# Designing a minibinder for an autophagy-related protein

The target is an autophagy-related protein from Euplotes harpa, or possibly one domain of it.

Target sequence: MDYKDKPFEKRKNDCQKIRKKHPHKLPVIVTKEKSSKYKILEKEKYMIPDDITVGQFQAIIRKRLELAPEYSLFFFINGRIMPKQDSLLQDVFERNKNDDGFLYIEYSEERDKGSN

Starting binder: SPLSEIPEDLKRRLRRRYRRHGVSERDFREYIAYLRYLKRRSGGELEVNLHGDKIYVRMRDEVLVFRFTDDGDLELIERRGPDYEMPADEDDED

Predicted complex (target, then binder):
Amino acid sequence: MDYKDKPFEKRKNDCQKIRKKHPHKLPVIVTKEKSSKYKILEKEKYMIPDDITVGQFQAIIRKRLELAPEYSLFFFINGRIMPKQDSLLQDVFERNKNDDGFLYIEYSEERDKGSN
Amino acid sequence: SPLSEIPEDLKRRLRRRYRRHGVSERDFREYIAYLRYLKRRSGGELEVNLHGDKIYVRMRDEVLVFRFTDDGDLELIERRGPDYEMPADEDDED
Repeated sequence: MDYKDKPFEKRKNDCQKIRKKHPHKLPVIVTKEKSSKYKILEKEKYMIPDDITVGQFQAIIRKRLELAPEYSLFFFINGRIMPKQDSLLQDVFERNKNDDGFLYIEYSEERDKGSN
Repeated sequence: SPLSEIPEDLKRRLRRRYRRHGVSERDFREYIAYLRYLKRRSGGELEVNLHGDKIYVRMRDEVLVFRFTDDGDLELIERRGPDYEMPADEDDED
């Protein structure tokens, strides 16, 4: 059962508790894109410092996934937006957070040609 | 693999679009990896037309339409059926 399948009021209350307790952290839900064959993260709720970039957050997720160097990792916000890696996650969050207060990110991977 | 390969001419034209929007080479490479993923998922069937500020990606079962946002992100703005008639592919030599 994905976190987004939980009742809206539950998700909203969860987010409000996080924001009250950690006002300088961004509440983010990270899930695997359905057609991805890569492993599922054990943790899907993240409290992320508001001073890192999308690329820095991708690096955190990449490390948790133990993704081999030959794979690209890419993010989709709300299943629609591929954010620039140089953007501050805070800016992306403010533009794209859901009504429950969380930013929802799906990840997927693809083997690339030796991209760094 | 030839089934997931993206033509060099298309990559060159897409790279120029990324540069016009101030988007990094790293983000461009990530999008190419995504197109390879889509091509493989579509059984090797992928046609990409560049028209205006949009990228039209025809797959076996659907056409996806992407556009750069004002912030330089790439947004999926339409998901159309396979019979959708894509605008003509534009030559970047304009």

Every structure and binding outcome here comes from a predictive model, and none has been measured.

1. Changing the binder's Tyr31 to Phe and Met59 to Leu tightens its predicted hold on the target. In helix 2, Tyr31 rests against the target's Met82, which Phe, lacking the hydroxyl, only grazes. Position 59, in strand 2, has no lasting target contact either way. The contacts don't explain the gain, but both substitutions carry forward into the best design so far.

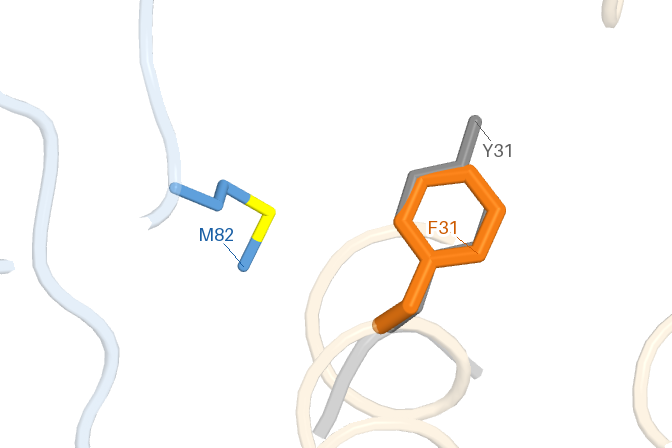
Tyr31 to Phe beside target Met82, with the old side chain gray, the new one orange and the target blue. These views use one predicted model apiece and draw its polar contacts as dashes; the text follows the consensus of the predictions, so the two can differ.

2. With Glu8 to Thr and Leu74 to Tyr, predicted binding worsens sharply, and the model cannot place the binder reliably. Glu8, in helix 1, only brushes the target. Leu74, in strand 4, pairs backbone to backbone with the target's Met82 and nestles against it, so a bulky ring may disrupt that pairing.

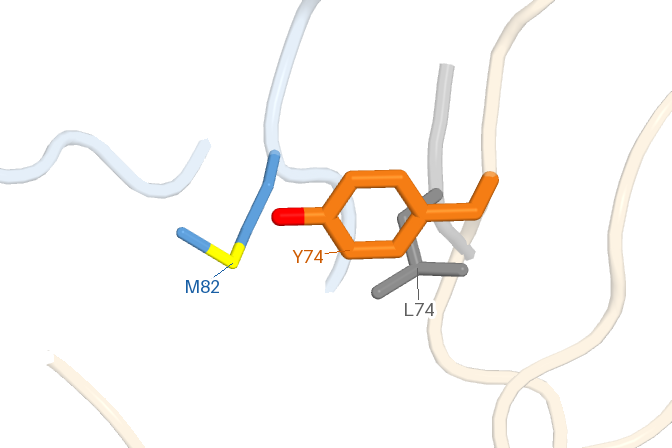
Leu74 to Tyr, overlaid on the earlier pose beside target Met82.

3. Given Tyr37 to Gln, Arg40 to Phe and Glu75 to Asp, the model expects diminished binding. In helix 2, Gln37 hydrogen bonds to the target's Ser108 and Glu109 but gives up tyrosine's contacts with Glu33 and Phe74. Phe40 loses the salt bridge to target Glu110, while Asp75 keeps the one to target Arg80. The new bonds apparently don't cover the losses.

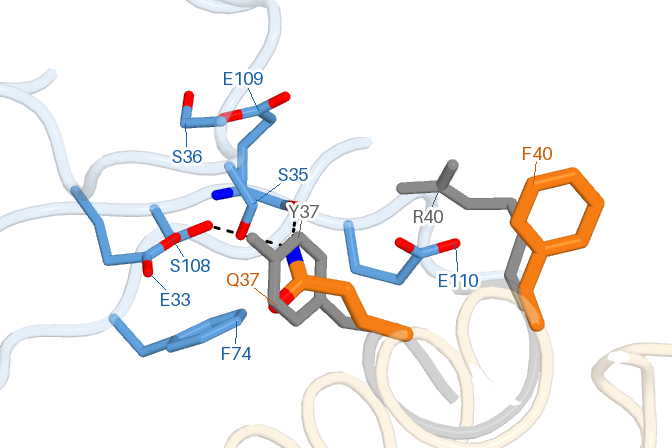
Tyr37 to Gln and Arg40 to Phe near target Glu33, Phe74, Ser108 and Glu110.

4. The model's guess is that Gly72 to Asn and Leu74 to Ala greatly weaken binding. No dependable bound arrangement emerges. Alanine may be too short to reach the target's Met82. Gly72 hardly meets the target, but it could allow a backbone shape that strand 4 needs.

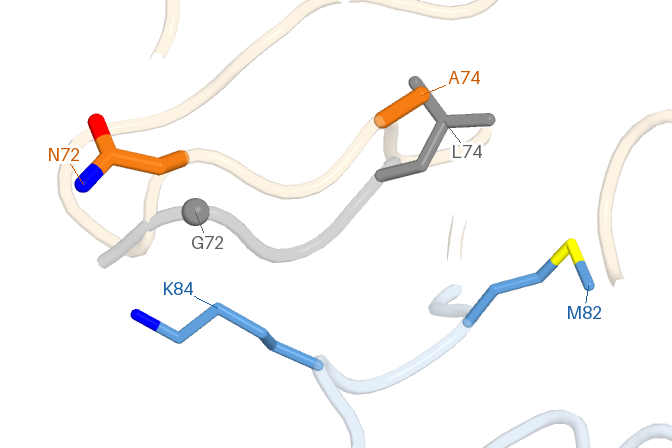
Leu74 to Ala and Gly72 to Asn, overlaid on the earlier pose by target Met82 and Lys84.

5. The candidate with Glu30 to Ile and Asp73 to Leu shows a large loss of predicted affinity, and its placement is uncertain. Glu30, in helix 2, hydrogen bonds to the target's Gln58 and Gln85, while Asp73, in strand 4, forms a salt bridge with target Arg95. Hydrocarbon side chains can do neither, though their separate costs are unknown.

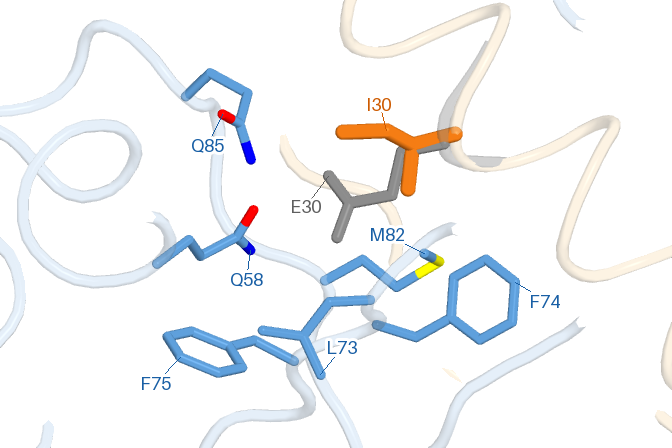
Glu30 to Ile among target Gln58, Phe74, Met82 and Gln85.

6. Ser24 to Tyr, Glu30 to Phe and Asp73 to Met leave the modelled hold far looser. Tyr24, in a loop, finds no regular partner. Phe30 leans on the target's Leu73 and Gln85, but the binder's Arg26 and Asp27 each lose a hydrogen bond to that glutamine. Met73 still lies against target Ile81 and Pro83 but lacks the salt bridge to Arg95, suggesting that filling the space cannot replace the charge.

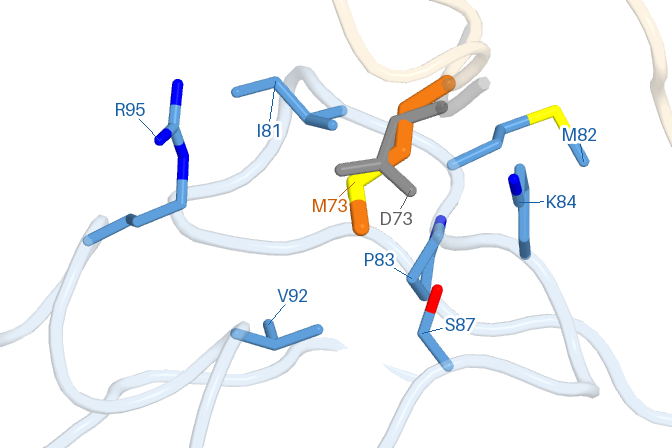
Asp73 to Met near target Ile81, Pro83, Lys84 and Arg95.

7. Computed binding with Asp27 to Trp, Tyr37 to Thr and Leu76 to Trp worsens greatly, with no trustworthy complex. In the best design so far, Asp27 hydrogen bonds to target Gln85, Tyr37 covers target Phe74, and Leu76 pairs with the backbone of target Arg80. Adding two large side chains while shrinking another could unseat both helix and strand.

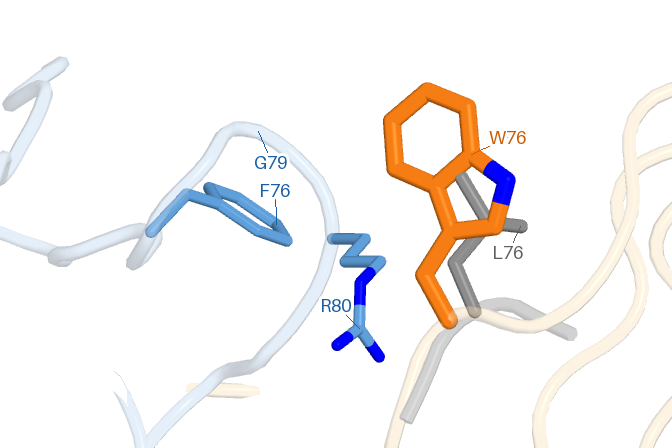
Leu76 to Trp, overlaid on the earlier pose near target Phe76, Gly79 and Arg80.

8. Given Lys11 to Leu and Glu75 to Asp, expected binding is diminished. Position 11, in helix 1, loses a glancing contact with the target's Asn116. Asp75, in strand 4, retains both the salt bridge to target Arg80 and the contact with Ile81. Its shorter reach may strain the geometry, but the contacts offer no clear explanation.

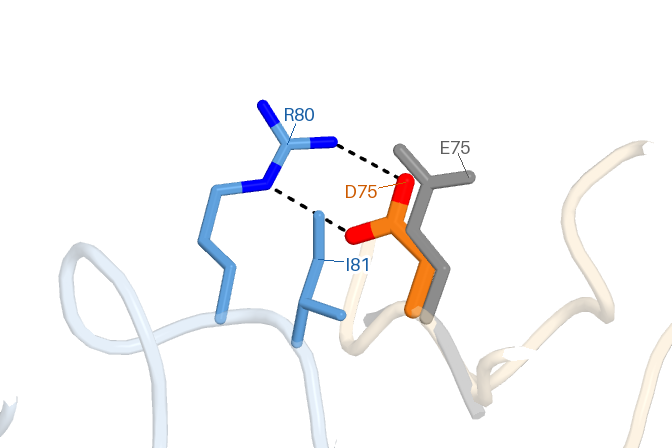
Glu75 to Asp beside target Arg80 and Ile81.

9. The prediction is that Glu8 to Ile and Arg36 to Gln leave binding roughly unchanged, and neither is kept. In helix 2, Gln36 drops arginine's hydrogen bond to the target's Arg111 backbone and its contact with Lys113, while the binder's Ala33 settles onto target Phe74. Ile8 makes no consistent contact. Arginine's contribution may be small, or offset by the new packing.

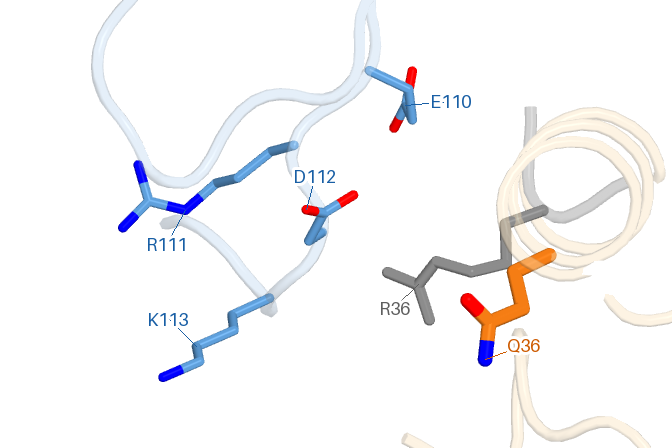
Arg36 to Gln near target Glu110, Arg111, Asp112 and Lys113.

10. Asp27 to Gln with Glu75 to Tyr brings a steep loss of predicted affinity and an unreliable bound position. Asp27, in helix 2, lies against the target's Lys84 and Gln85, and Glu75 pairs with target Arg80. Each substitution removes an acid beside a basic residue, which probably spoils the charge match.

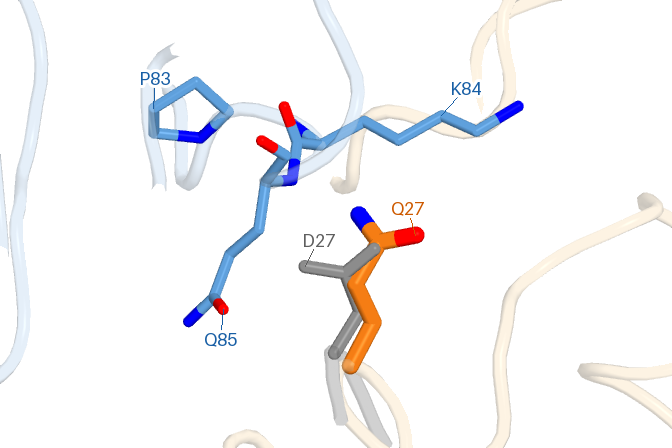
Asp27 to Gln beside target Pro83, Lys84 and Gln85.

11. Asp71 to Trp and Leu74 to Tyr leave the predicted grip much looser, and the model is unsure where the binder sits. From its loop, Asp71 forms a salt bridge with the target's Arg95, which tryptophan cannot do. Tyr74 may again crowd target Met82, so either substitution could be responsible.

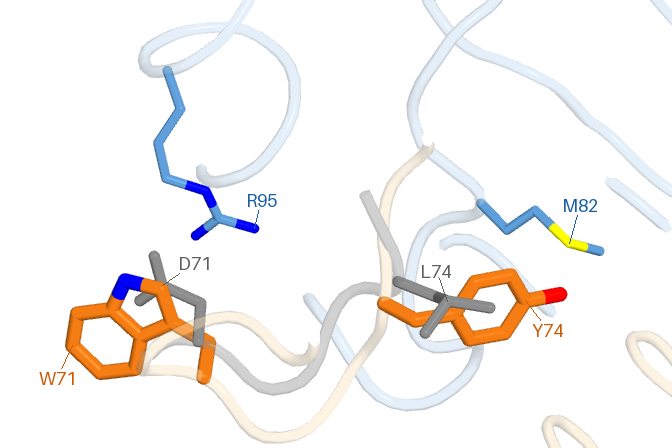
Asp71 to Trp and Leu74 to Tyr, overlaid on the earlier pose by target Met82 and Arg95.

12. Modelled binding with Glu75 to Met and Leu76 to Ser worsens severely, leaving no convincing arrangement. Both original residues engage the target's Arg80, one by charge and the other by packing and backbone pairing. Methionine is neutral and serine offers little nonpolar surface, so this end of strand 4 may come loose.

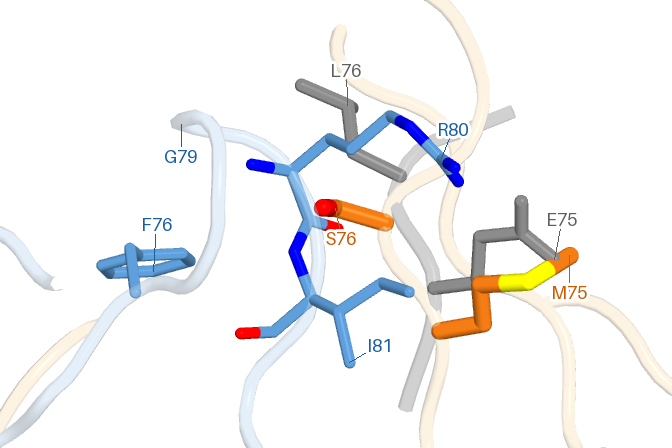
Leu76 to Ser and Glu75 to Met, overlaid on the earlier pose near target Arg80 and Ile81.

13. Given Arg40 to Glu and Arg41 to Asp, the model expects weaker binding. These helix 2 positions lose a salt bridge to the target's Glu110 and a hydrogen bond to its Ser35, respectively, and neither acid finds a stable partner. Repulsion from Glu110 is a plausible cause. The binder's Glu30 also sheds contacts, hinting that the helix shifts.

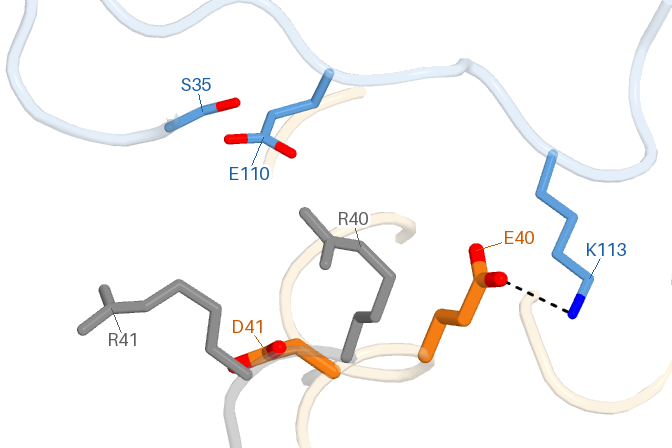
Arg40 to Glu and Arg41 to Asp near target Ser35, Glu110 and Lys113.

14. The model's guess is that Glu5 to Arg, Glu30 to Asn and Arg41 to Leu strengthen binding, and all three join the best design so far. Asn30 stays against the target's Phe74 without glutamate's hydrogen bonds, Leu41 only skims target Ser35, and Arg5, in a loop, has no lasting contact. Elsewhere, the binder's Ala33 meets target Phe74 and its Arg36 gains a salt bridge to target Asp112, although its Asp27 nears the similarly charged target Asp86. Helix 2 may sit better overall, but no single substitution can take the credit.

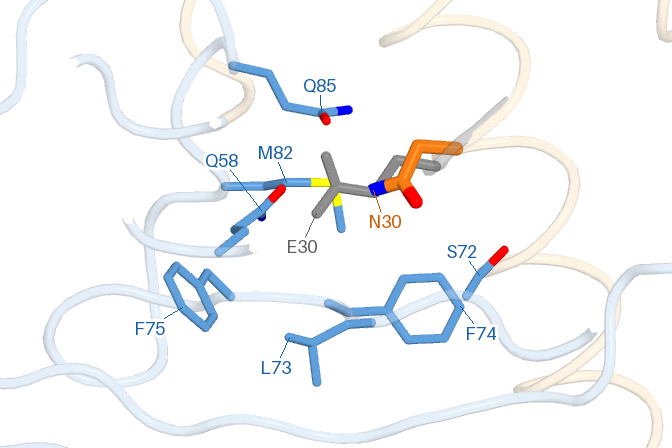
Glu30 to Asn among target Gln58, Phe74, Met82 and Gln85.

15. The candidate with Asp27 to Glu, Phe31 to Leu and Tyr34 to Leu suffers a large loss of predicted affinity and cannot be positioned with confidence. Tyr34, in helix 2, spans the target's Phe74, Phe76 and Met82, a nonpolar patch that leucine may cover poorly. Glu27 could also bring its charge closer to target Asp86, while position 31 has little direct contact to lose.

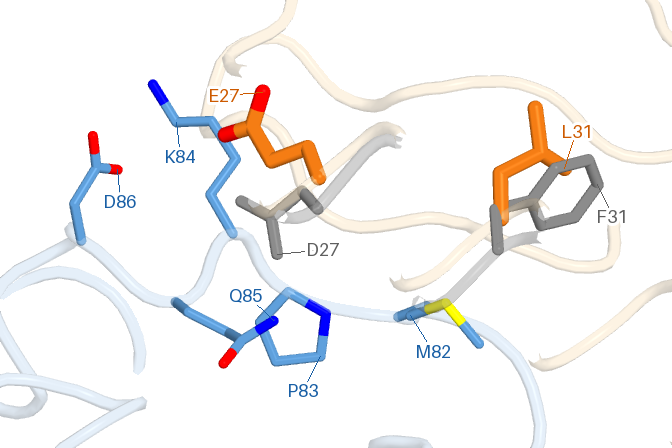
Asp27 to Glu and Phe31 to Leu, overlaid on the earlier pose near target Met82, Gln85 and Asp86.

16. Arg26 to Gln and Asn30 to Val leave the computed hold about as it was, and neither carries forward. In helix 2, Gln26 loses the hydrogen bond to the target's Gln85, while Val30 touches target Phe74 as asparagine does. The binder's Tyr37 gains a hydrogen bond to target Ser108, which may compensate. Position 30 seems not to need a polar group.

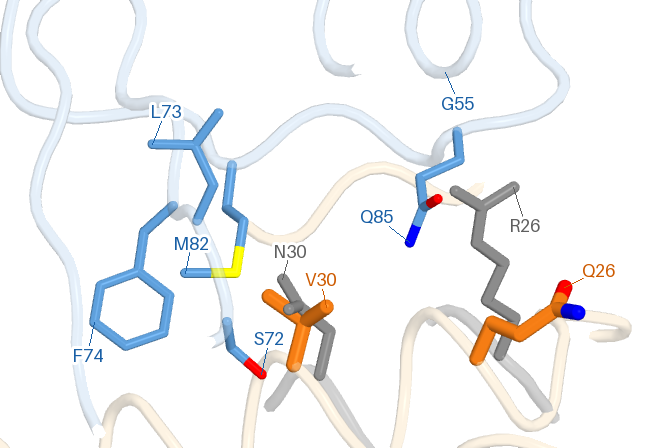
Asn30 to Val and Arg26 to Gln near target Phe74, Met82 and Gln85.

The best design overall is candidate 14, predicted to bind far better than the start. It carries Glu5 to Arg, Glu30 to Asn, Tyr31 to Phe, Arg41 to Leu and Met59 to Leu.

Final binder: SPLSRIPEDLKRRLRRRYRRHGVSERDFRNFIAYLRYLKRLSGGELEVNLHGDKIYVRLRDEVLVFRFTDDGDLELIERRGPDYEMPADEDDED

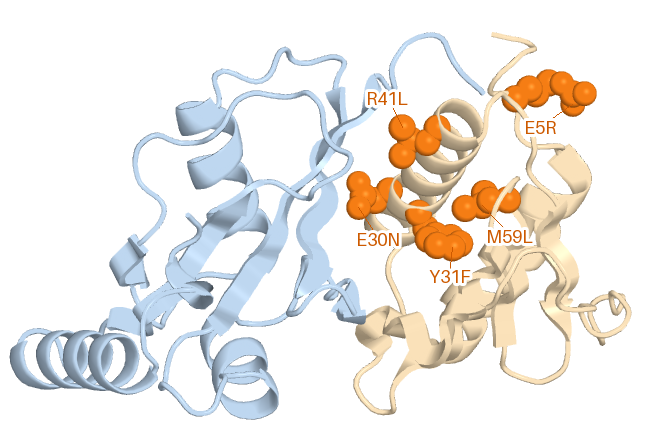
The final complex, with the target pale blue, the binder pale orange and the side chains that differ from the start as orange spheres.

The predictions favor a binder that pairs strand 4 with the target's Arg80 to Met82 backbone and lays helix 2 across the target's Phe74 patch. On the strand side, they favor leucines at binder positions 74 and 76, Glu75 facing target Arg80, and aspartates at 71 and 73 facing target Arg95. On the helix, they favor tyrosines at 34 and 37 over the patch, Asp27 beside target Lys84 and Gln85, Arg40 opposite target Glu110, and a compact Asn or Val at 30. Binder positions 26 and 36 appear more forgiving.

The changes to avoid are resizing those leucines, removing or resizing those acids, replacing the tyrosines with smaller residues, and putting negative charge near target Glu110. Because every candidate combines substitutions, each of these preferences is an inference from changes made together.